The target was a GrpB family protein from Gammaproteobacteria: MPKSPQKRFSQPESVKENRMAGRQITLEPYNPAWPAQFAEEEKRVREALGDVALAVHHIGSTSVPGLAAKPVIDMLIEVTGLAELDARNDAMRALGYTPRGEFGIPGRRYFIKGDVVRTHHLHAFVAASEHVTRHLAFRDYLRRHDVVMQEYAQVKFAAARDSGFQSDIYCELKNDFIARVERQALAQR

The starting design was a 64-residue helical minibinder: MSEKERRRVRRRVMLEVLREVLAELEKRGNNSYDAIFRMMREKLGDDYSEEEVKEFLYLFFMYP

In silico complex, binder last:
């Protein structure tokens, strides 16, 4: 896995370029265009999946107004069945998605879009899966609790800095916060 | 070593093992949960409980 540290801003402009090969973590301030970007992609995904797609949700940090995030749109899709979804893999590839199977989460179909610059992650589960409940509870909790949302932003900035901007270390450094807040979100439902 | 430090050391060991597991399974085109979980357990041994490994994988893959 390549490691590409960010250059300091005081360097000449020509050397400010990002050297990471496809794995850089860049946190951006909340972008109010993200909901519209989700809505545009939802339309395309629903066209590709037809009646297999029962519900499409905007999840992840870009779904929380005010929350700094990687500029990657996370989508959660409730489907009629995994076999029916797998039959649509060529349609998903035509939209630029790469199917990744379960990729570490049982009962998930995971899709990524953007090989060099990631633009979308798509998580699909059979409707009413507890994973849907967990994702939505976490999102909704952050939407309702501004103080917790601001704490998450600070945890993410610290994790990005401390990871040397490596994506997998970044994810690991957030684990304690996410575990605590998910429990709080589920208890408050 | 504090409990918080111990958890971080264990998570970093699990992360390094996960990198190996994902690299190997990518070559095989197999991203199933069972394959990842079993290979993680095999490489980590009994020092890491099933629940610890499950929680690590869940948090790592569910929350971008």

The site included a target loop from E102 to P106, a helical stretch from H131 to F138, and an acid-rich helical face from D168 to E182. Binder R7, R11 and R19, in helix 1, formed salt bridges with the acidic face, while binder N31, Y33 and F61 met the loop. The binder's C-terminal segment, Y58 to P64, touched all three regions. All structures and binding effects here were computed, and would need confirmation by experiment. Each variant was built on the baseline, meaning the best design up to that point.

The first variant combined Y33L and P64D, and predicted affinity fell sharply. Leucine in binder helix 2 lost tyrosine's packing on target I105 and P106 and its backbone hydrogen bond to E102. At the C-terminus, aspartate traded proline's contact with target D74 for a backbone bond to K70. Either replacement could have been responsible.

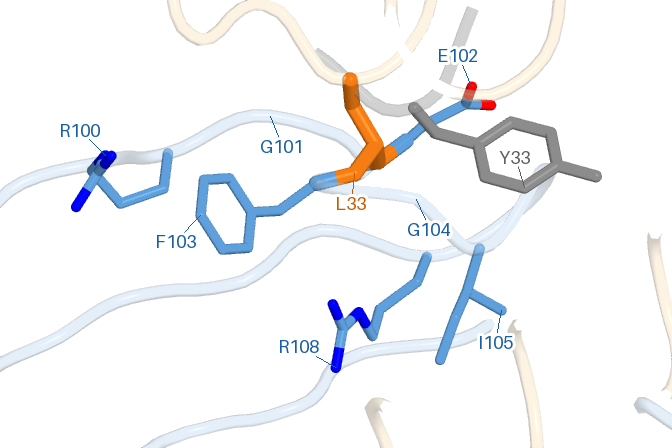
Y33L near target R100 to I105 and R108, with the old binder laid onto the new pose, the old side chain gray, the new one orange and target residues blue. In every panel, a dashed line is a polar contact in that particular model; some don't hold up in repeat predictions, and the text doesn't count them.

L59D, in helix 3, was predicted to be neutral and was not kept. Leucine had rested against target N175, I178 and A179, whereas aspartate reached only N175. New hydrogen bonds from binder Y58 and Y63 to target R134 may have offset the lost hydrophobic contact.

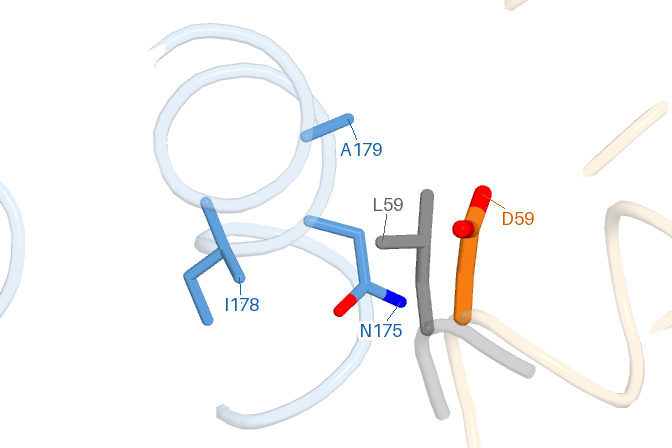
L59D beside target N175, I178 and A179.

With R12I, E26D and Y33R, predicted affinity held about level, and the baseline stayed. Binder position 12 had little contact to lose, and the shorter D26 gave up a salt bridge to target R100. Binder R33 reproduced tyrosine's contacts with the target loop, suggesting that a long side chain could stand in for the ring.

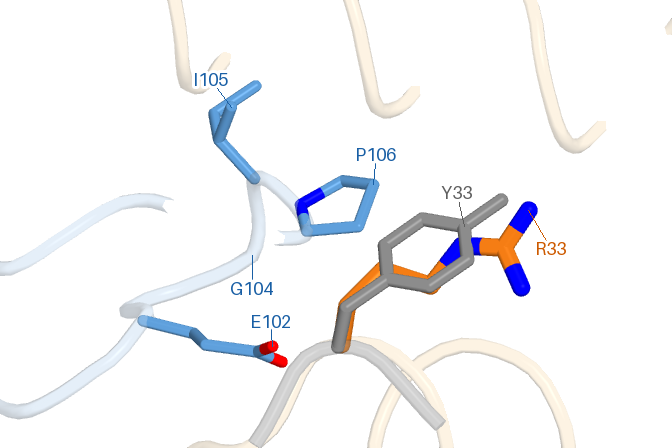
Y33R with target E102, G104, I105 and P106.

Y63G performed much like the baseline in silico and was set aside. Removing the ring from the binder's tail cost packing on target F138, I178 and E182 and a hydrogen bond to E182. Binder P64 picked up contacts with target H135 and F138, so the tail may have compensated by rearranging.

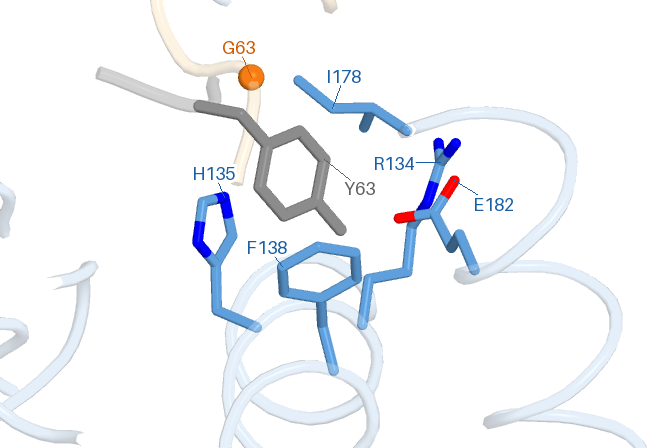
Y63G among target R134, H135, F138, I178 and E182.

Together, F56Y, L59E and Y63K were predicted to be strongly deleterious. The variant could not be placed reliably on the target, so its contacts offered no explanation. Binder F56 had been peripheral, but L59 and Y63 had both covered target I178. Putting charges at both may have cost more than the earlier single replacements did.

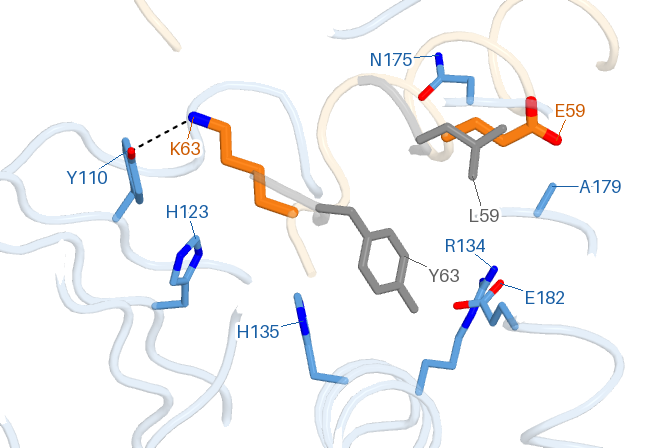
Y63K and L59E with target residues including R134, H135, N175, A179 and E182.

The variant carrying R19Y and Y58N underperformed in silico. Tyrosine at binder position 19 lost the salt bridge to target D168 and found no lasting partner. Binder N58 hydrogen-bonded to target R134 but lacked the ring's contacts with H131 and E182. Lost charge pairing and reduced packing were both plausible causes.

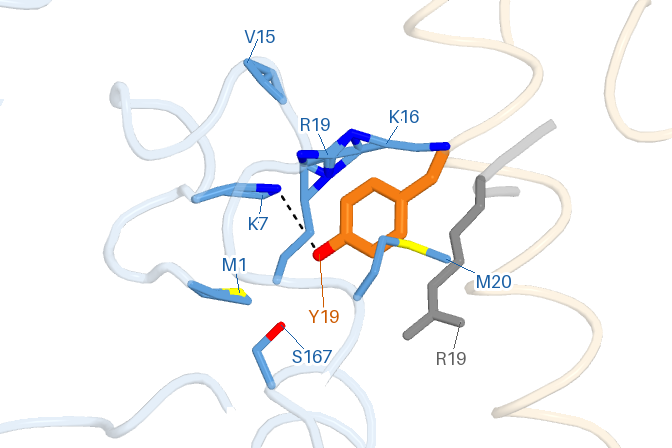
Binder R19Y with target residues including V15, K16, M20 and S167.

Pairing Y63L with P64D was predicted to diminish binding. Binder L63 lay against target I59 and H135, away from tyrosine's former partners. Binder D64 again made a backbone bond to target K70, but here its charge sat close to target D74, a likely source of repulsion.

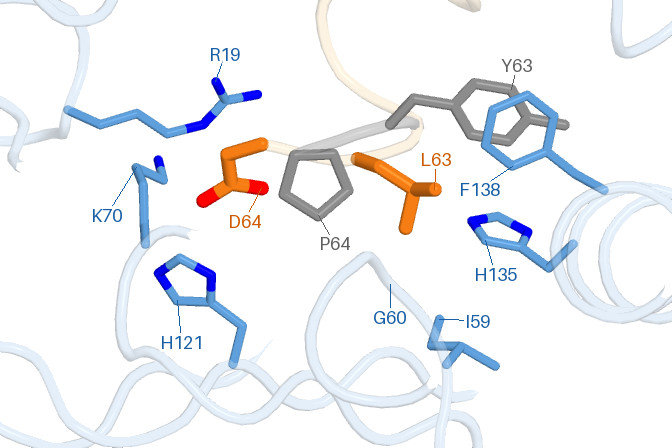
P64D and Y63L near target I59, K70, H121, H135 and F138.

R8Y, L15K and Y33Q came next, and predicted affinity fell steeply. No dependable bound arrangement emerged. In the baseline, binder R8 had only grazed the target, L15 had rested on target D168 and I169, and binder Y33 had covered the loop. Lysine and glutamine may have suited those packing roles poorly, but the cause was unresolved.

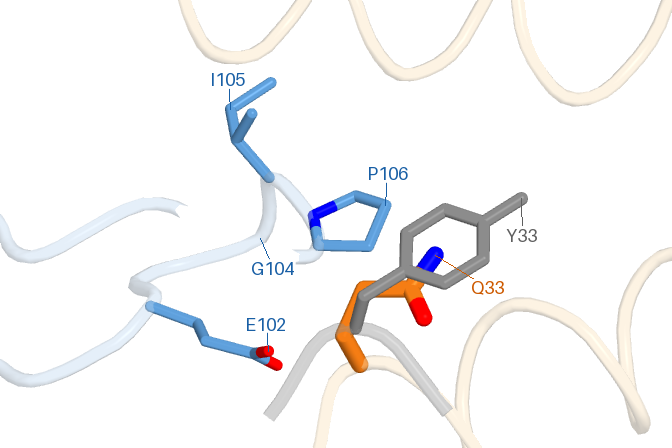
Y33Q with target E102, G104, I105 and P106.

A variant with R7H, R11H and R19Y underperformed by a wide margin in silico. The arginines had formed salt bridges with target D168, E172 and D176. The histidines made hydrogen bonds to target D176 and N175, the tyrosine had no stable contact, and the binder shifted. Histidine is shorter than arginine and mostly uncharged, so the result suggested that this acidic face favored long, positive side chains.

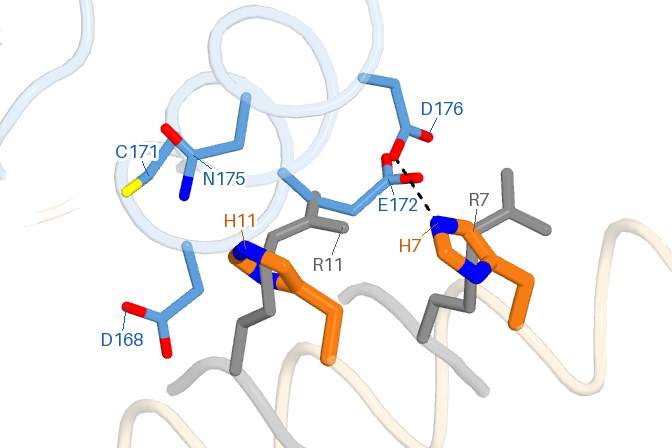
R11H and R7H opposite target D168, C171, E172, N175 and D176.

L22M was predicted to boost binding, and the variant became the baseline. Leucine in helix 1 had scarcely reached target F103, whereas methionine packed against it. As the only replacement, it accounted for the gain, probably because its longer, flexible side chain closed a hydrophobic gap.

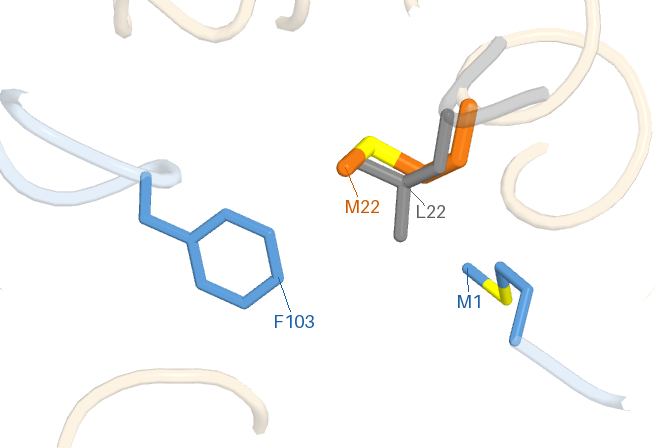
L22M beside target M1 and F103.

Y33E left predicted affinity essentially unchanged and was not carried forward. Glutamate exchanged tyrosine's contacts for a salt bridge to target R100 and packing on F103. The binder shifted, bringing its I36 and F37 onto the target loop while giving up some helix 1 contacts. Gains and losses apparently balanced.

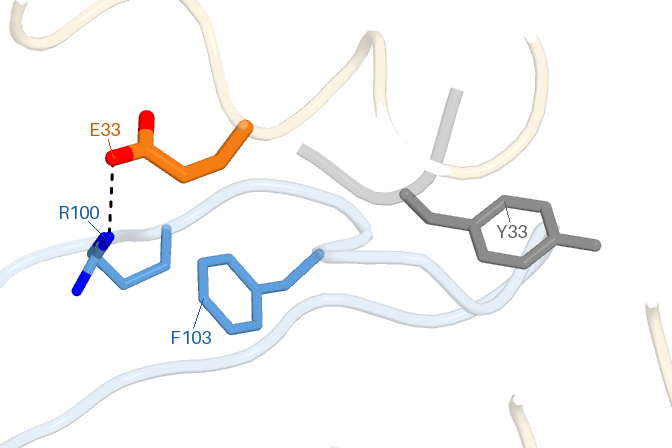
Y33E near target R100 and F103, with the old binder laid onto the new pose.

The combination of R11S and Y33W was predicted to be deleterious. Serine offered a hydrogen bond to target E172 where arginine had made salt bridges with E172 and D176. Tryptophan preserved tyrosine's loop contacts and added target I105, making the lost arginine the likelier cause, although it was not tested alone.

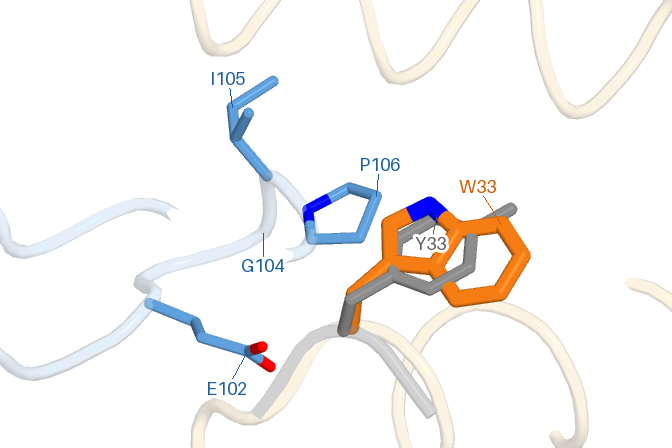
Y33W with target E102, G104, I105 and P106.

Introducing R7K, L15Y and Y33M was predicted to diminish binding greatly. The binder's placement was too uncertain to show what became of its R7 salt bridge or its L15 and Y33 packing. Both variants that replaced L15 ended this way, hinting that leucine fitted well beside target I169, but both carried other replacements.

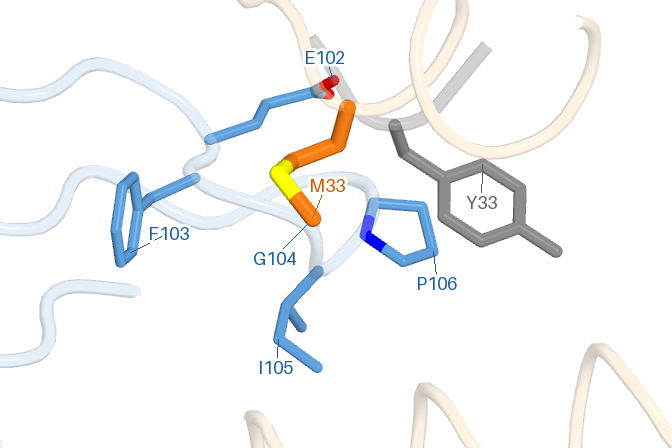
Y33M near target E102 to P106, with the variant laid onto the earlier design's pose.

With Y58W and F60Q in helix 3, predicted affinity rose, and both entered the baseline. Tryptophan kept tyrosine's contacts with target H131, R134 and E182 and extended to I105 and H135. Glutamine stayed against target C171, as phenylalanine had, and added hydrogen bonds to target N175 and the backbone of D168 and E172. Binder E55 also gained a salt bridge to target R134. The broader ring, the new polar contacts or both may have helped.

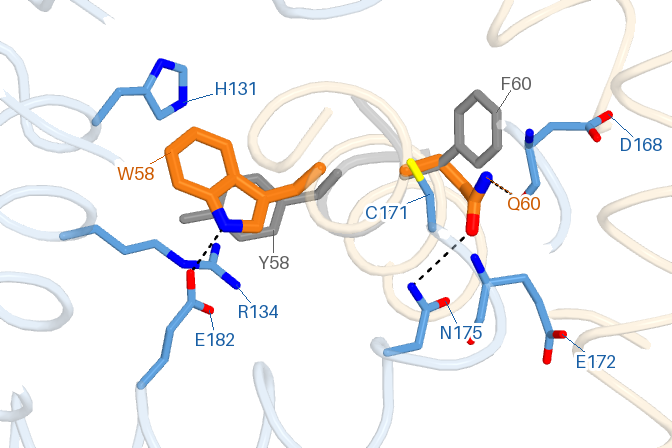
Y58W and F60Q among target H131, R134, D168, C171, E172, N175 and E182.

The variant with R19L, N31F and F61V underperformed that baseline in silico. Binder L19 still touched target D168 but could not form arginine's salt bridge or its hydrogen bond to Q166. Binder F31 lost asparagine's bonds to target R100 and G104, and the small binder V61 no longer reached target F103 or G104. Any of these losses could have contributed.

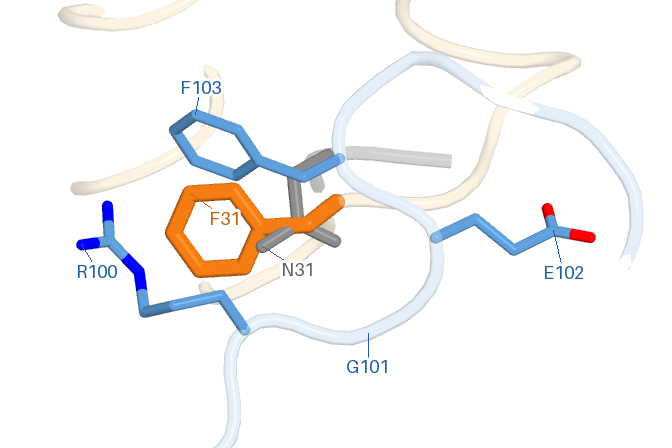
N31F beside target R100, G101, E102 and F103.

N31T, I36V and F61L were together predicted to be beneficial, and all three were kept. Binder T31 lost the bond to target R100 but maintained backbone pairing with F103 and G104. Binder V36 settled against target G104, which isoleucine had only brushed. Binder L61 gave up target F103 but retained G104, I105 and the backbone bond to R108, while binder E26 gained contact with F103. The loop may have fitted better, though these mixed changes did not clearly explain the gain.

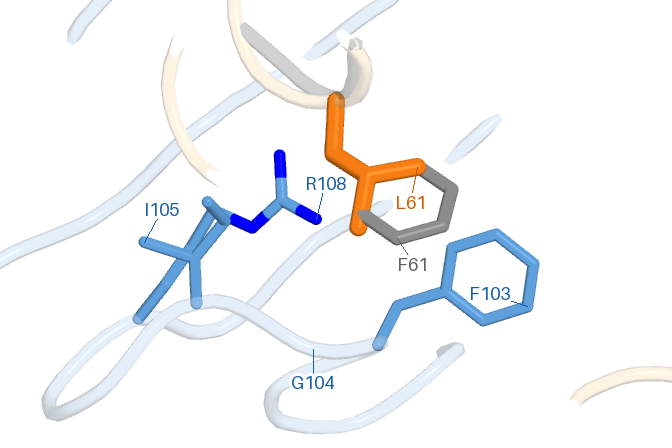
F61L with target F103, G104, I105 and R108.

When R7Q and L61V were applied, predicted affinity fell, and the baseline stood. Glutamine lost the salt bridge to target D176. Valine kept target I105 but lost G104 and the backbone bond to R108. Both variants with V61 suggested that valine was too short, but each also removed a helix 1 arginine, so the effects could not be separated.

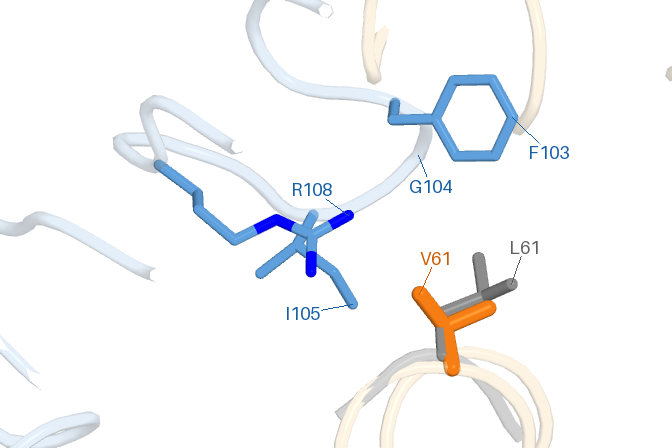
L61V with target F103, G104, I105 and R108.

The best design carried L22M, N31T, I36V, Y58W, F60Q and F61L, had a confidently modelled interface, and far outperformed the start in silico: MSEKERRRVRRRVMLEVLREVMAELEKRGNTSYDAVFRMMREKLGDDYSEEEVKEFLWLQLMYP

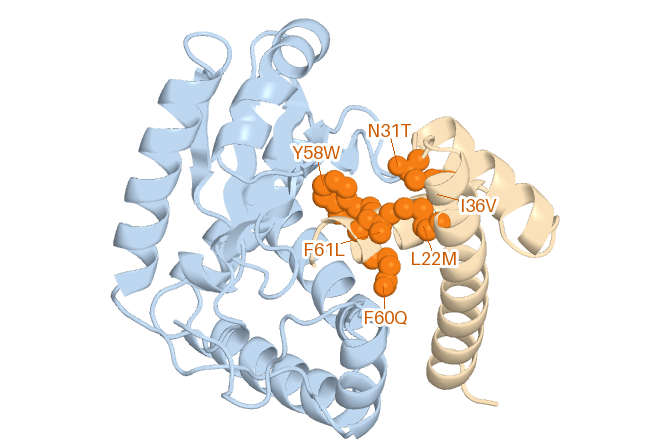
The whole final complex, with the target pale blue, the binder pale orange and side chains that differ from the start as orange spheres.

The predictions favored a binder that met the target's acidic face with arginines at positions 7, 11 and 19, with leucine at 15 among them. Against the target loop around F103, they favored methionine at binder position 22, the only gain traced to a single replacement. As a group, they also favored backbone pairing from binder T31 and aliphatic packing from V36 and L61. In helix 3, the preferred combination was a large aromatic at 58, facing target H131 to H135, and a hydrogen-bonding amide at 60, facing the backbone of target D168 and E172.

Binder positions 33, 59 and 63 each tolerated a very different side chain, so extensive contact did not make a residue indispensable. The changes to avoid, all inferred from variants with several replacements, were removing the positive charge at binder positions 7, 11 or 19, putting a charged or bulky residue at 15, shrinking 58 to asparagine or 61 to valine, charging 59 and 63 together, and placing aspartate at 64 near target D74.